# Mutating a minibinder against an EthD domain-containing protein

The target is a bacterial EthD domain-containing protein, and the sequence shown may be just one domain of it. Its binding site combines a helical surface with neighbouring strand residues.

Target sequence: MHKLMVFIRRPADPAEFEERWSHEFVPRAERMPGVRRVTLTRVTGGLPGSLDLHLVHEFYFDDADTLRAAMESPEGRQAGQALMAFASAEVTLTFAEHLEMDLDNTPGAG

The starting binder, 80 residues long: SKGVLSDAQLDKLETNFIFFITGQLPPEKFRAAIKAIVKSPEEKQQLYDYLKERAEKSKGLTEEEKKEAIAALAEALGLN

Co-folded model of the target and the binder:
């Protein structure tokens, strides 16, 4: 699977940020074509530094081409425009290949 | 070989190109990302040809948007 990772650094006003994010970004992003799974990770602590993360929001797709098509879609562009309007300083976006295995149920593992 | 971008470099630059054409990455930052990786005219031409083909095969862009993306790519590379 492939995914869009939205890394959100701690904003100056987290409550205001989350209200705008939930009303302006999330509804558009969840409508991107081909989204298979959505996860939200709320960061509860970490080492101090430039990656002082607040949230990681992840959108899962079957493959890299499906992820690309979603980003280029009207829904993906609208979600991105909304995000850049209020959060350009707090957000970093990445594409990633997601590899996952259930170690108790992996067939044929040596 | 020298003057040839690797698959990993092309994948990274394609990701940045997608963010550029979708409005997530400002033009000056896209140019900086190119400059950090692309060191020769041969690599620049390789990148242009690769990203142009990927834009032409896009499933998410209209034909007009493909033309706009390719024109913006050429401008970012200094090819027009």
């Amino acid at each position: 699977m492939h995914k869009l990772m939205v890394f959100i650094r701690r904003p100056a006003d987290p409550a205001e940020f989350e209200e705008r994010w939930s009303h302006e970004f999330v509804p558009r992003a969840e409508r991107m074509p081909g989204v298979r799974r959505v996860t939200l990770t709320r960061v509860t602590g970490g080492l101090p530094g430039s990656l002082d993360l607040h949230l990681v929001h992840e959108f899962y797709f079957d493959d890299a081409d499906t992820l690309r098509a979603a980003m280029e879609s009207p829904e993906g562009r609208q979600a991105g425009q909304a995000l850049m309007a209020f959060a350009s300083a707090e957000v970093t976006l990445t594409f990633a290949e997601h590899l996952e295995m259930d170690l108790d149920n992996t067939p044929g593992a040596g | 070989s020298k003057g040839v971008l690797s698959d990993a470099q092309l994948d990274k630059l394609e990701t940045n190109f997608i963010f550029f054409i979708t409005g997530q990455l400002p033009p000056e930052k896209f140019r900086a990302a190119i400059k950090a990786i692309v060191k020769s005219p041969e690599e620049k031409q390789q990148l242009y040809d690769y990203l142009k083909e990927r834009a032409e095969k896009s499933k998410g862009l209209t034909e007009e948007e493909k033309k706009e993306a390719i024109a913006a790519l050429a401008e970012a590379l200094g090819l027009n």

On the target, the helices contribute D65, R68, A69, M71, E72, R77, G80, Q81 and M84, and the strands L93 and F95. All structures and binding changes here are computed, with no measurement to confirm them. Each step mutates the binder's parent sequence, meaning the best design so far, and is compared with it.

## Step 1: F19→M

F19, in the binder's first helix, packs against target L4, M71, L93, T94 and F95. Seemingly, the variant's predicted affinity is about the same as the parent's. Methionine retains only L93 and F95, but a flexible nonpolar chain is apparently adequate here. The parent keeps F19.

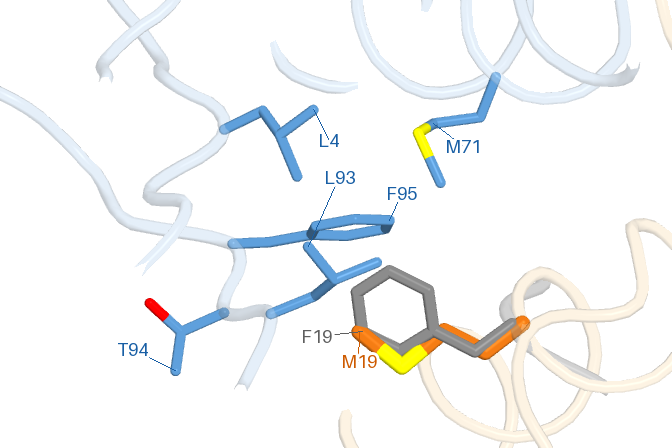
F19→M near target M71, L93 and F95, with the old side chain gray, the new one orange and target residues blue. Only one of the repeated predictions is pictured each time, with dashes for its possible hydrogen bonds; a bond that most other predictions lack is treated as absent in the text.

## Step 2: F19→N

The same ring, on its largely hydrophobic patch, becomes a small amide. In our computational screen, F19→N is predicted to weaken binding greatly. No reliable pose emerges. Asparagine probably covers too little of the patch and is costly to strip of water.

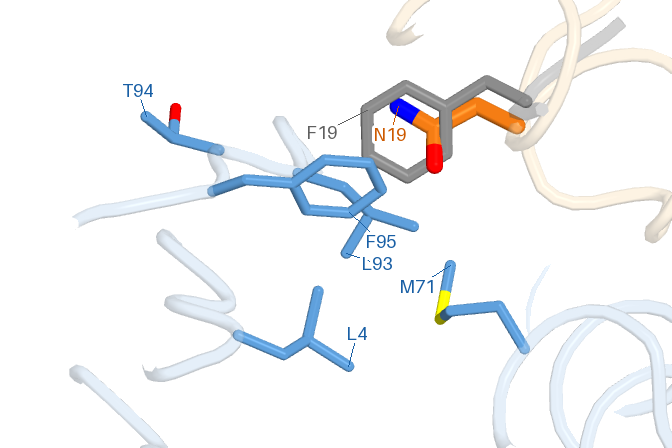
F19→N near target L4, M71, L93 and F95.

## Step 3: F19→Y

This mutation adds a hydroxyl to the ring lying against target M71, L93 and F95. What F19→Y is expected to do is reduce binding sharply. Again the placement is uncertain. Since methionine is tolerated, the site probably needs a nonpolar group more than an aromatic one.

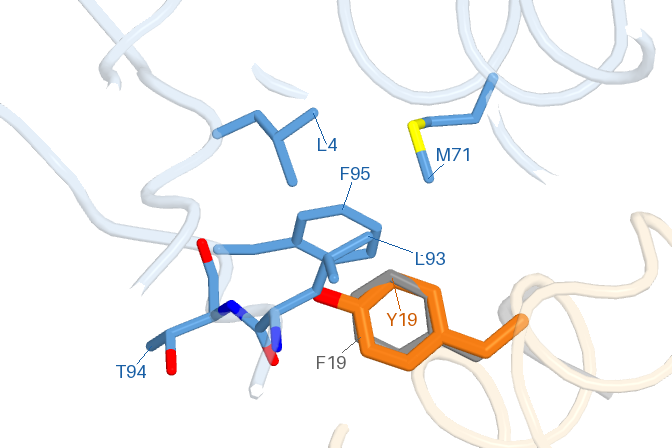
F19→Y near target M71, L93, T94 and F95.

## Step 4: G60→W

Binder loop residue G60 grazes target A69, E72, S73 and R77. The predicted effect of G60→W is a large impairment. The complex cannot be modelled with confidence; plausibly, the loop runs too close to the target to admit an indole ring.

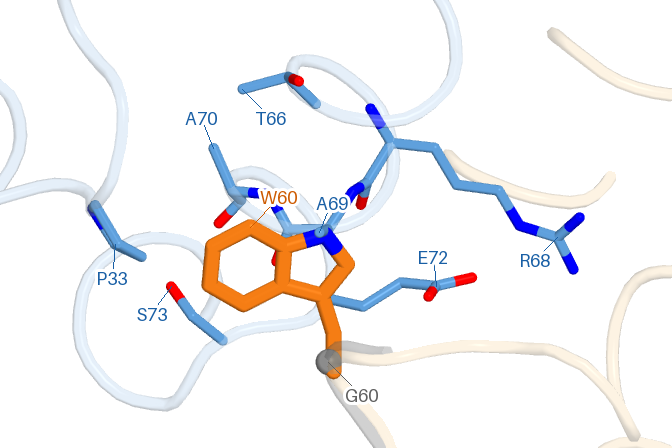
G60→W laid onto the earlier design's pose, near target A69, E72 and S73.

## Step 5: E14→Y

E14, in the first helix, forms a salt bridge with target R68. With E14→Y, affinity will probably stay about where it is. Tyrosine packs on R68, while binder D11 takes over the salt bridge and T15 adds a hydrogen bond to it. These gains may offset losses that include binder R54's bridge to target D65. The parent keeps E14.

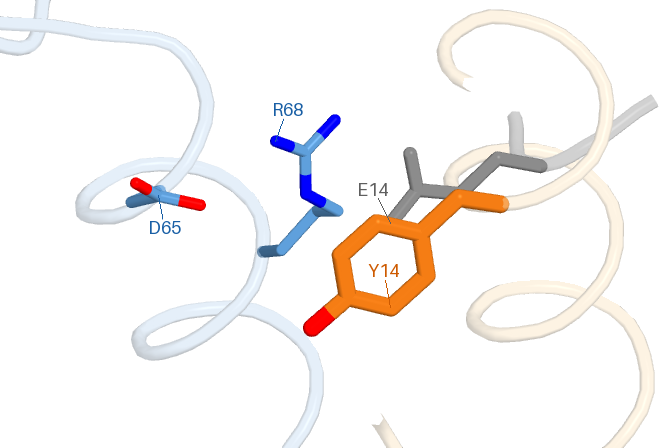
E14→Y beside target D65 and R68.

## Step 6: E14→D

The acid paired with target R68 is shortened by one carbon. Binding-wise, the variant is predicted to be improved. The salt bridge persists, so contacts alone do not explain the gain; a shorter chain may lose less freedom on pairing. D14 enters the parent sequence.

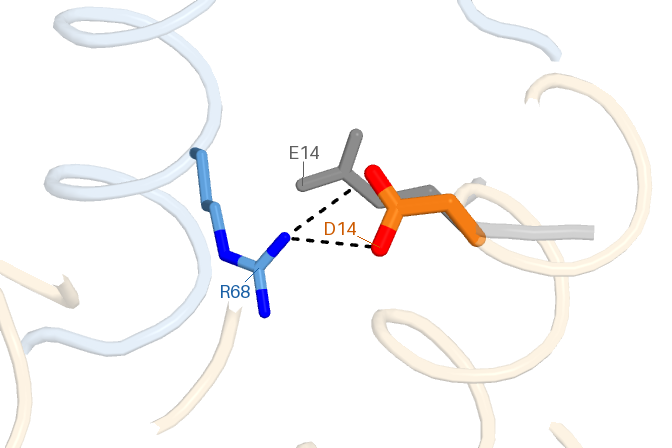
E14→D beside target R68.

## Step 7: Q24→I

Q24, in the loop after the first helix, rests on target G80 and L93. The Q24→I variant's computed affinity appears higher than the parent's. Isoleucine also reaches target M84, although binder T22 loses touch with target M71. A branched hydrocarbon likely suits this nonpolar surface better than an amide. I24 is carried forward.

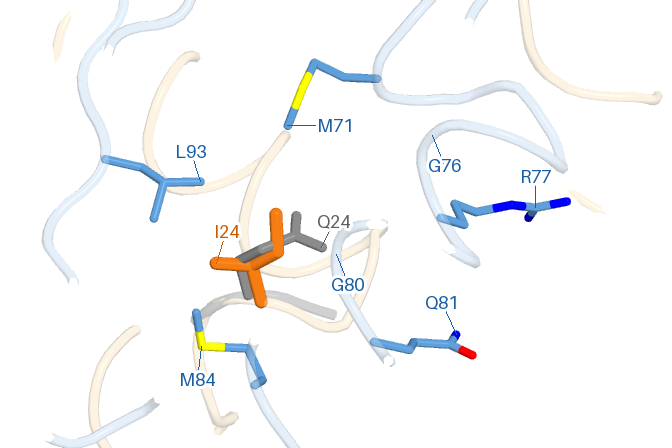
Q24→I near target G80, M84 and L93.

## Step 8: F17→Y

F17, in the first helix, only brushes target R68. Our screen predicts that F17→Y leaves binding essentially unchanged. Tyrosine's contact is equally marginal, so its hydroxyl probably has little to gain or disturb. F17 stays.

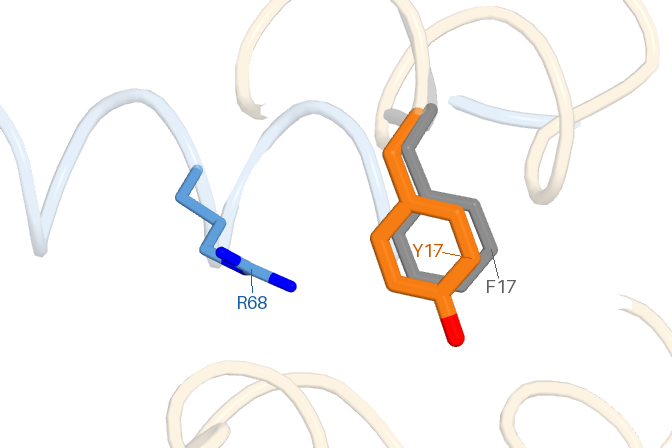
F17→Y near target R68.

## Step 9: I24→K

I24 sits against target G80, M84 and L93. What I24→K does, in the model, is cut binding severely. Lysine reaches target M71 and hydrogen-bonds to the backbone of G76, but gives up M84. Bringing a charge onto this greasy surface likely costs more than the bond repays.

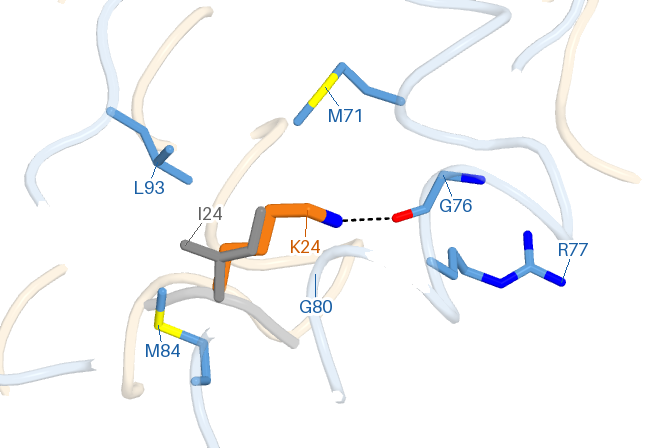
I24→K near target M71, G76, G80, M84 and L93.

## Step 10: I21→Y

In the current parent, first-helix I21 makes only glancing contact with target E72 and R77. For binding, I21→Y is a probable improvement. Tyrosine packs on E72 and hydrogen-bonds to both R68 and E72. Backbone-mediated hydrogen bonds also appear between binder T22 and target Q81, and binder G60 and target E72. A neutral hydroxyl, able to donate and accept, seems well suited to these opposite charges. Y21 joins the parent.

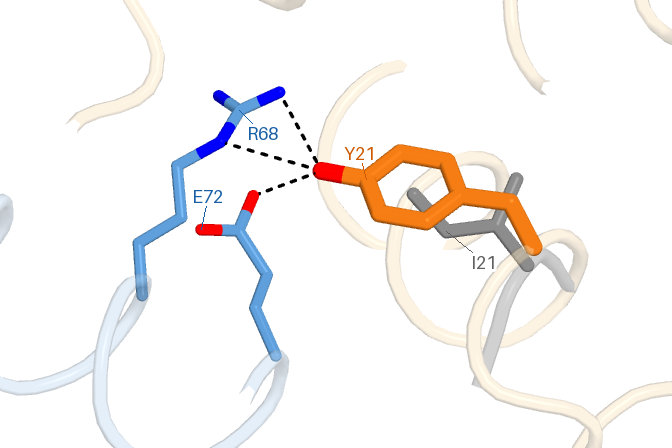
I21→Y beside target R68 and E72.

## Step 11: T15→P

T15 packs on target F95 from the first helix. With T15→P, affinity will probably fall steeply. Proline still touches F95, so the likely cause is the backbone: lacking an amide hydrogen, proline can distort the helix that carries much of the interface.

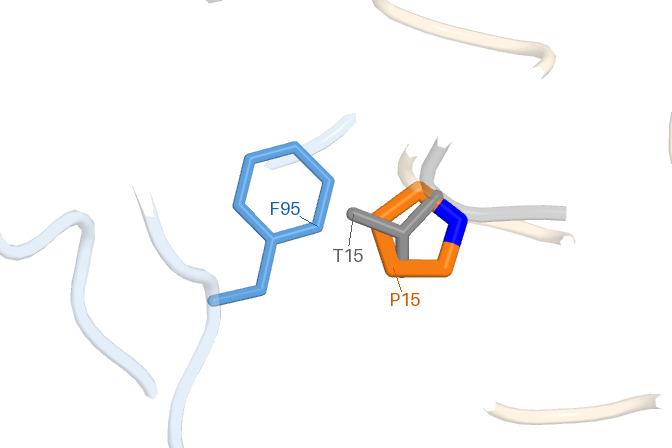
T15→P beside target F95.

## Step 12: S58→N

Binder loop residue S58 hydrogen-bonds to target E72. In predicted binding, the S58→N variant is badly impaired. Asparagine instead packs on target D65 and bonds to its backbone, while binder Y21 trades its hydrogen bonds to R68 and E72 for one to R77. The larger side chain seems to shift the binder into a poorer fit.

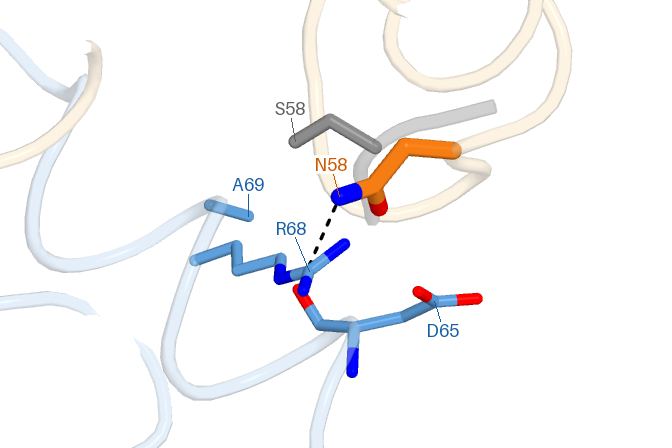
S58→N near target D65, R68 and A69, with the old binder laid onto the new pose.

## Step 13: L61→Y

L61, in the same loop, packs against target E72. The variant's modelled affinity comes out far below the parent's. Tyrosine still touches E72, and binder R54 gains a salt bridge to target D65, but Y21 loses its contacts with target R68 and E72. The new ring may crowd Y21 out.

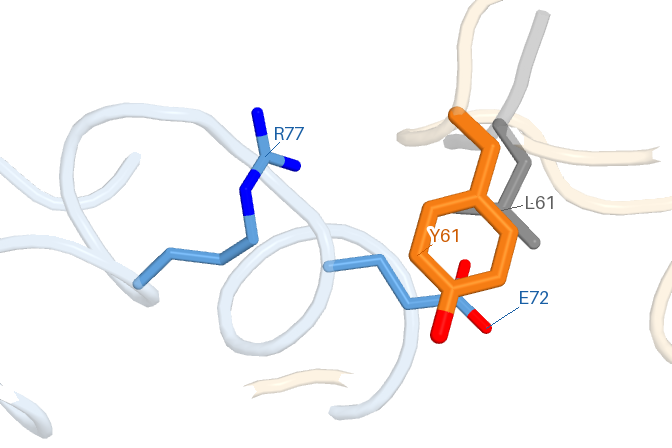
L61→Y near target E72 and R77.

## Step 14: R31→K

R31, in the binder's second helix, has no persistent contact with the target. The screen predicts about the same binding for R31→K. Lysine also stays clear, presumably making this a harmless exchange of positive charges. R31 remains.

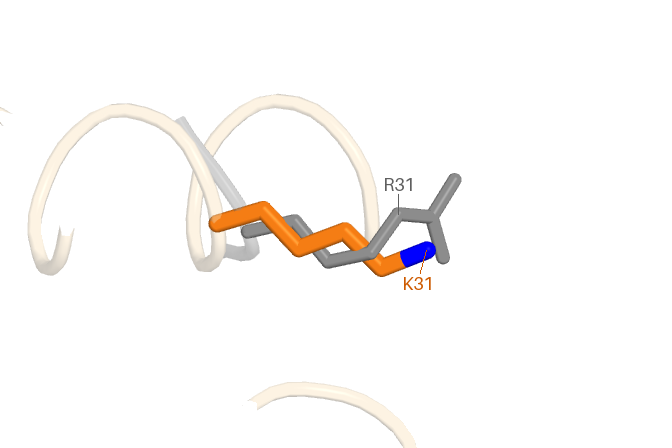
R31→K, with no target residue close enough to draw.

## Step 15: L61→D

The leucine resting on target E72 becomes an acid. The expected effect of L61→D is to reduce binding. Aspartate forms a salt bridge with target R77, but binder E65 loses its own bridge to that residue. With one pair merely exchanged for another, repulsion from nearby E72 probably tips the balance.

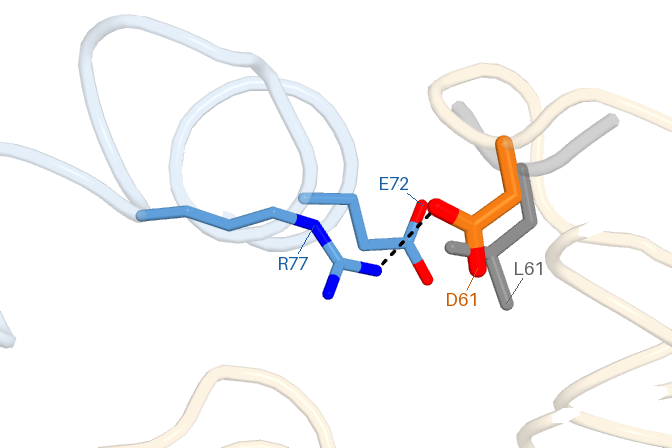
L61→D near target E72 and R77.

## Step 16: D14→Q

D14 supplies the salt bridge to target R68. D14→Q is, by prediction, a major impairment. Glutamine only packs on R68, binder Y21 loses its hydrogen bond there, and T22 loses target E72 and Q81. The charge likely helps position R68. Neutral tyrosine is tolerated in step 5, but there binder D11 supplies a replacement bridge.

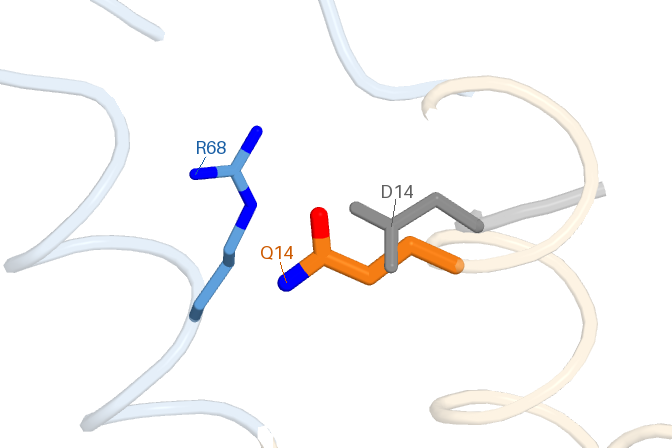
D14→Q beside target R68.

## Step 17: Y21→R

Y21 links target R68 and E72 through hydrogen bonds. In the event of Y21→R, affinity will probably drop a long way. Arginine forms a salt bridge with E72 but puts positive charge beside R68, and the backbone-mediated bonds of binder T22 and G60 disappear. A charged group apparently cannot satisfy both neighbours.

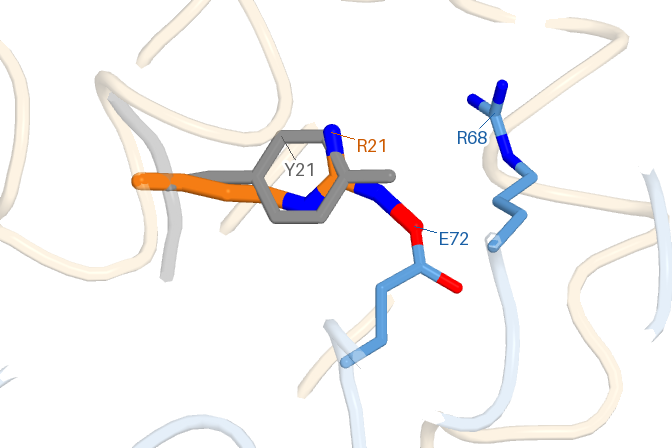
Y21→R beside target R68 and E72.

## Step 18: G60→K

G60 now has a backbone hydrogen bond with target E72. Binding-wise, G60→K is computed to be impaired. Lysine packs on target A69 and E72, but the bond is lost and no salt bridge replaces it. As with tryptophan, the loop may need glycine's small size or backbone freedom.

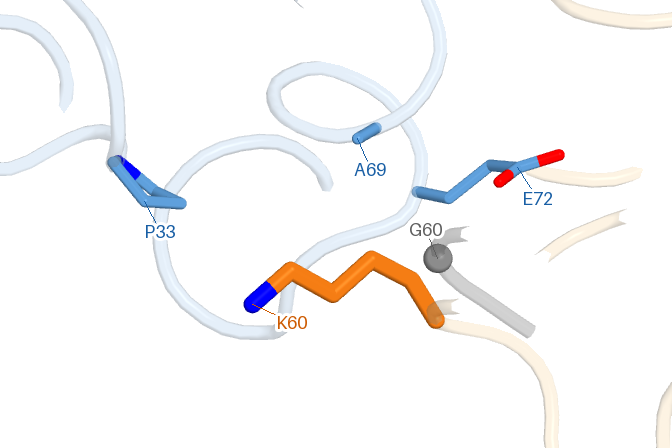
G60→K near target P33, A69 and E72.

## The resulting design

The best design carries E14→D + I21→Y + Q24→I. It is predicted to bind far better than the start, with a confidently modelled interface.

Final sequence: SKGVLSDAQLDKLDTNFIFFYTGILPPEKFRAAIKAIVKSPEEKQQLYDYLKERAEKSKGLTEEEKKEAIAALAEALGLN

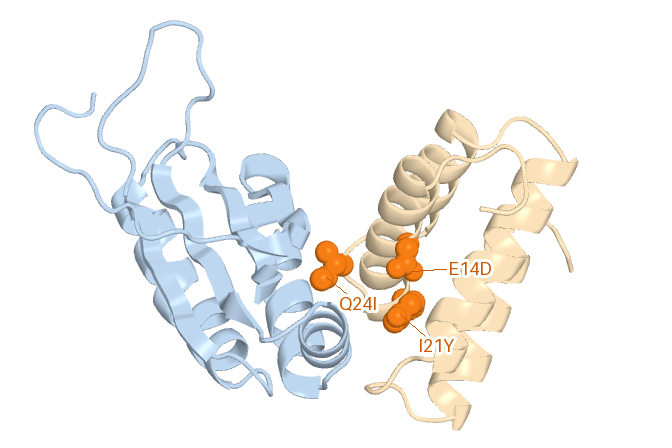
The final complex, target pale blue and binder pale orange, with side chains that differ from the start as orange spheres.

## What this target wants

On the hydrophobic patch formed by target M71, M84, L93 and F95, the predictions favor nonpolar side chains: phenylalanine or methionine at binder position 19 and isoleucine at 24. Binder T15 and I18 add packing on F95.

Around target R68, E72 and R77, they favor aspartate at binder position 14 to pair with R68, and tyrosine at 21 to link R68 and E72. Binder S58, G60 and L61 are best kept against E72, while T22 contacts E72, R77 and Q81, and E65 pairs with R77. Positions 17 and 31 tolerate the conservative swaps tried.

The predictions argue against polar groups on the hydrophobic patch, proline within the first helix, added bulk at binder positions 58, 60 and 61, and a charge that gains one partner while landing beside a like charge.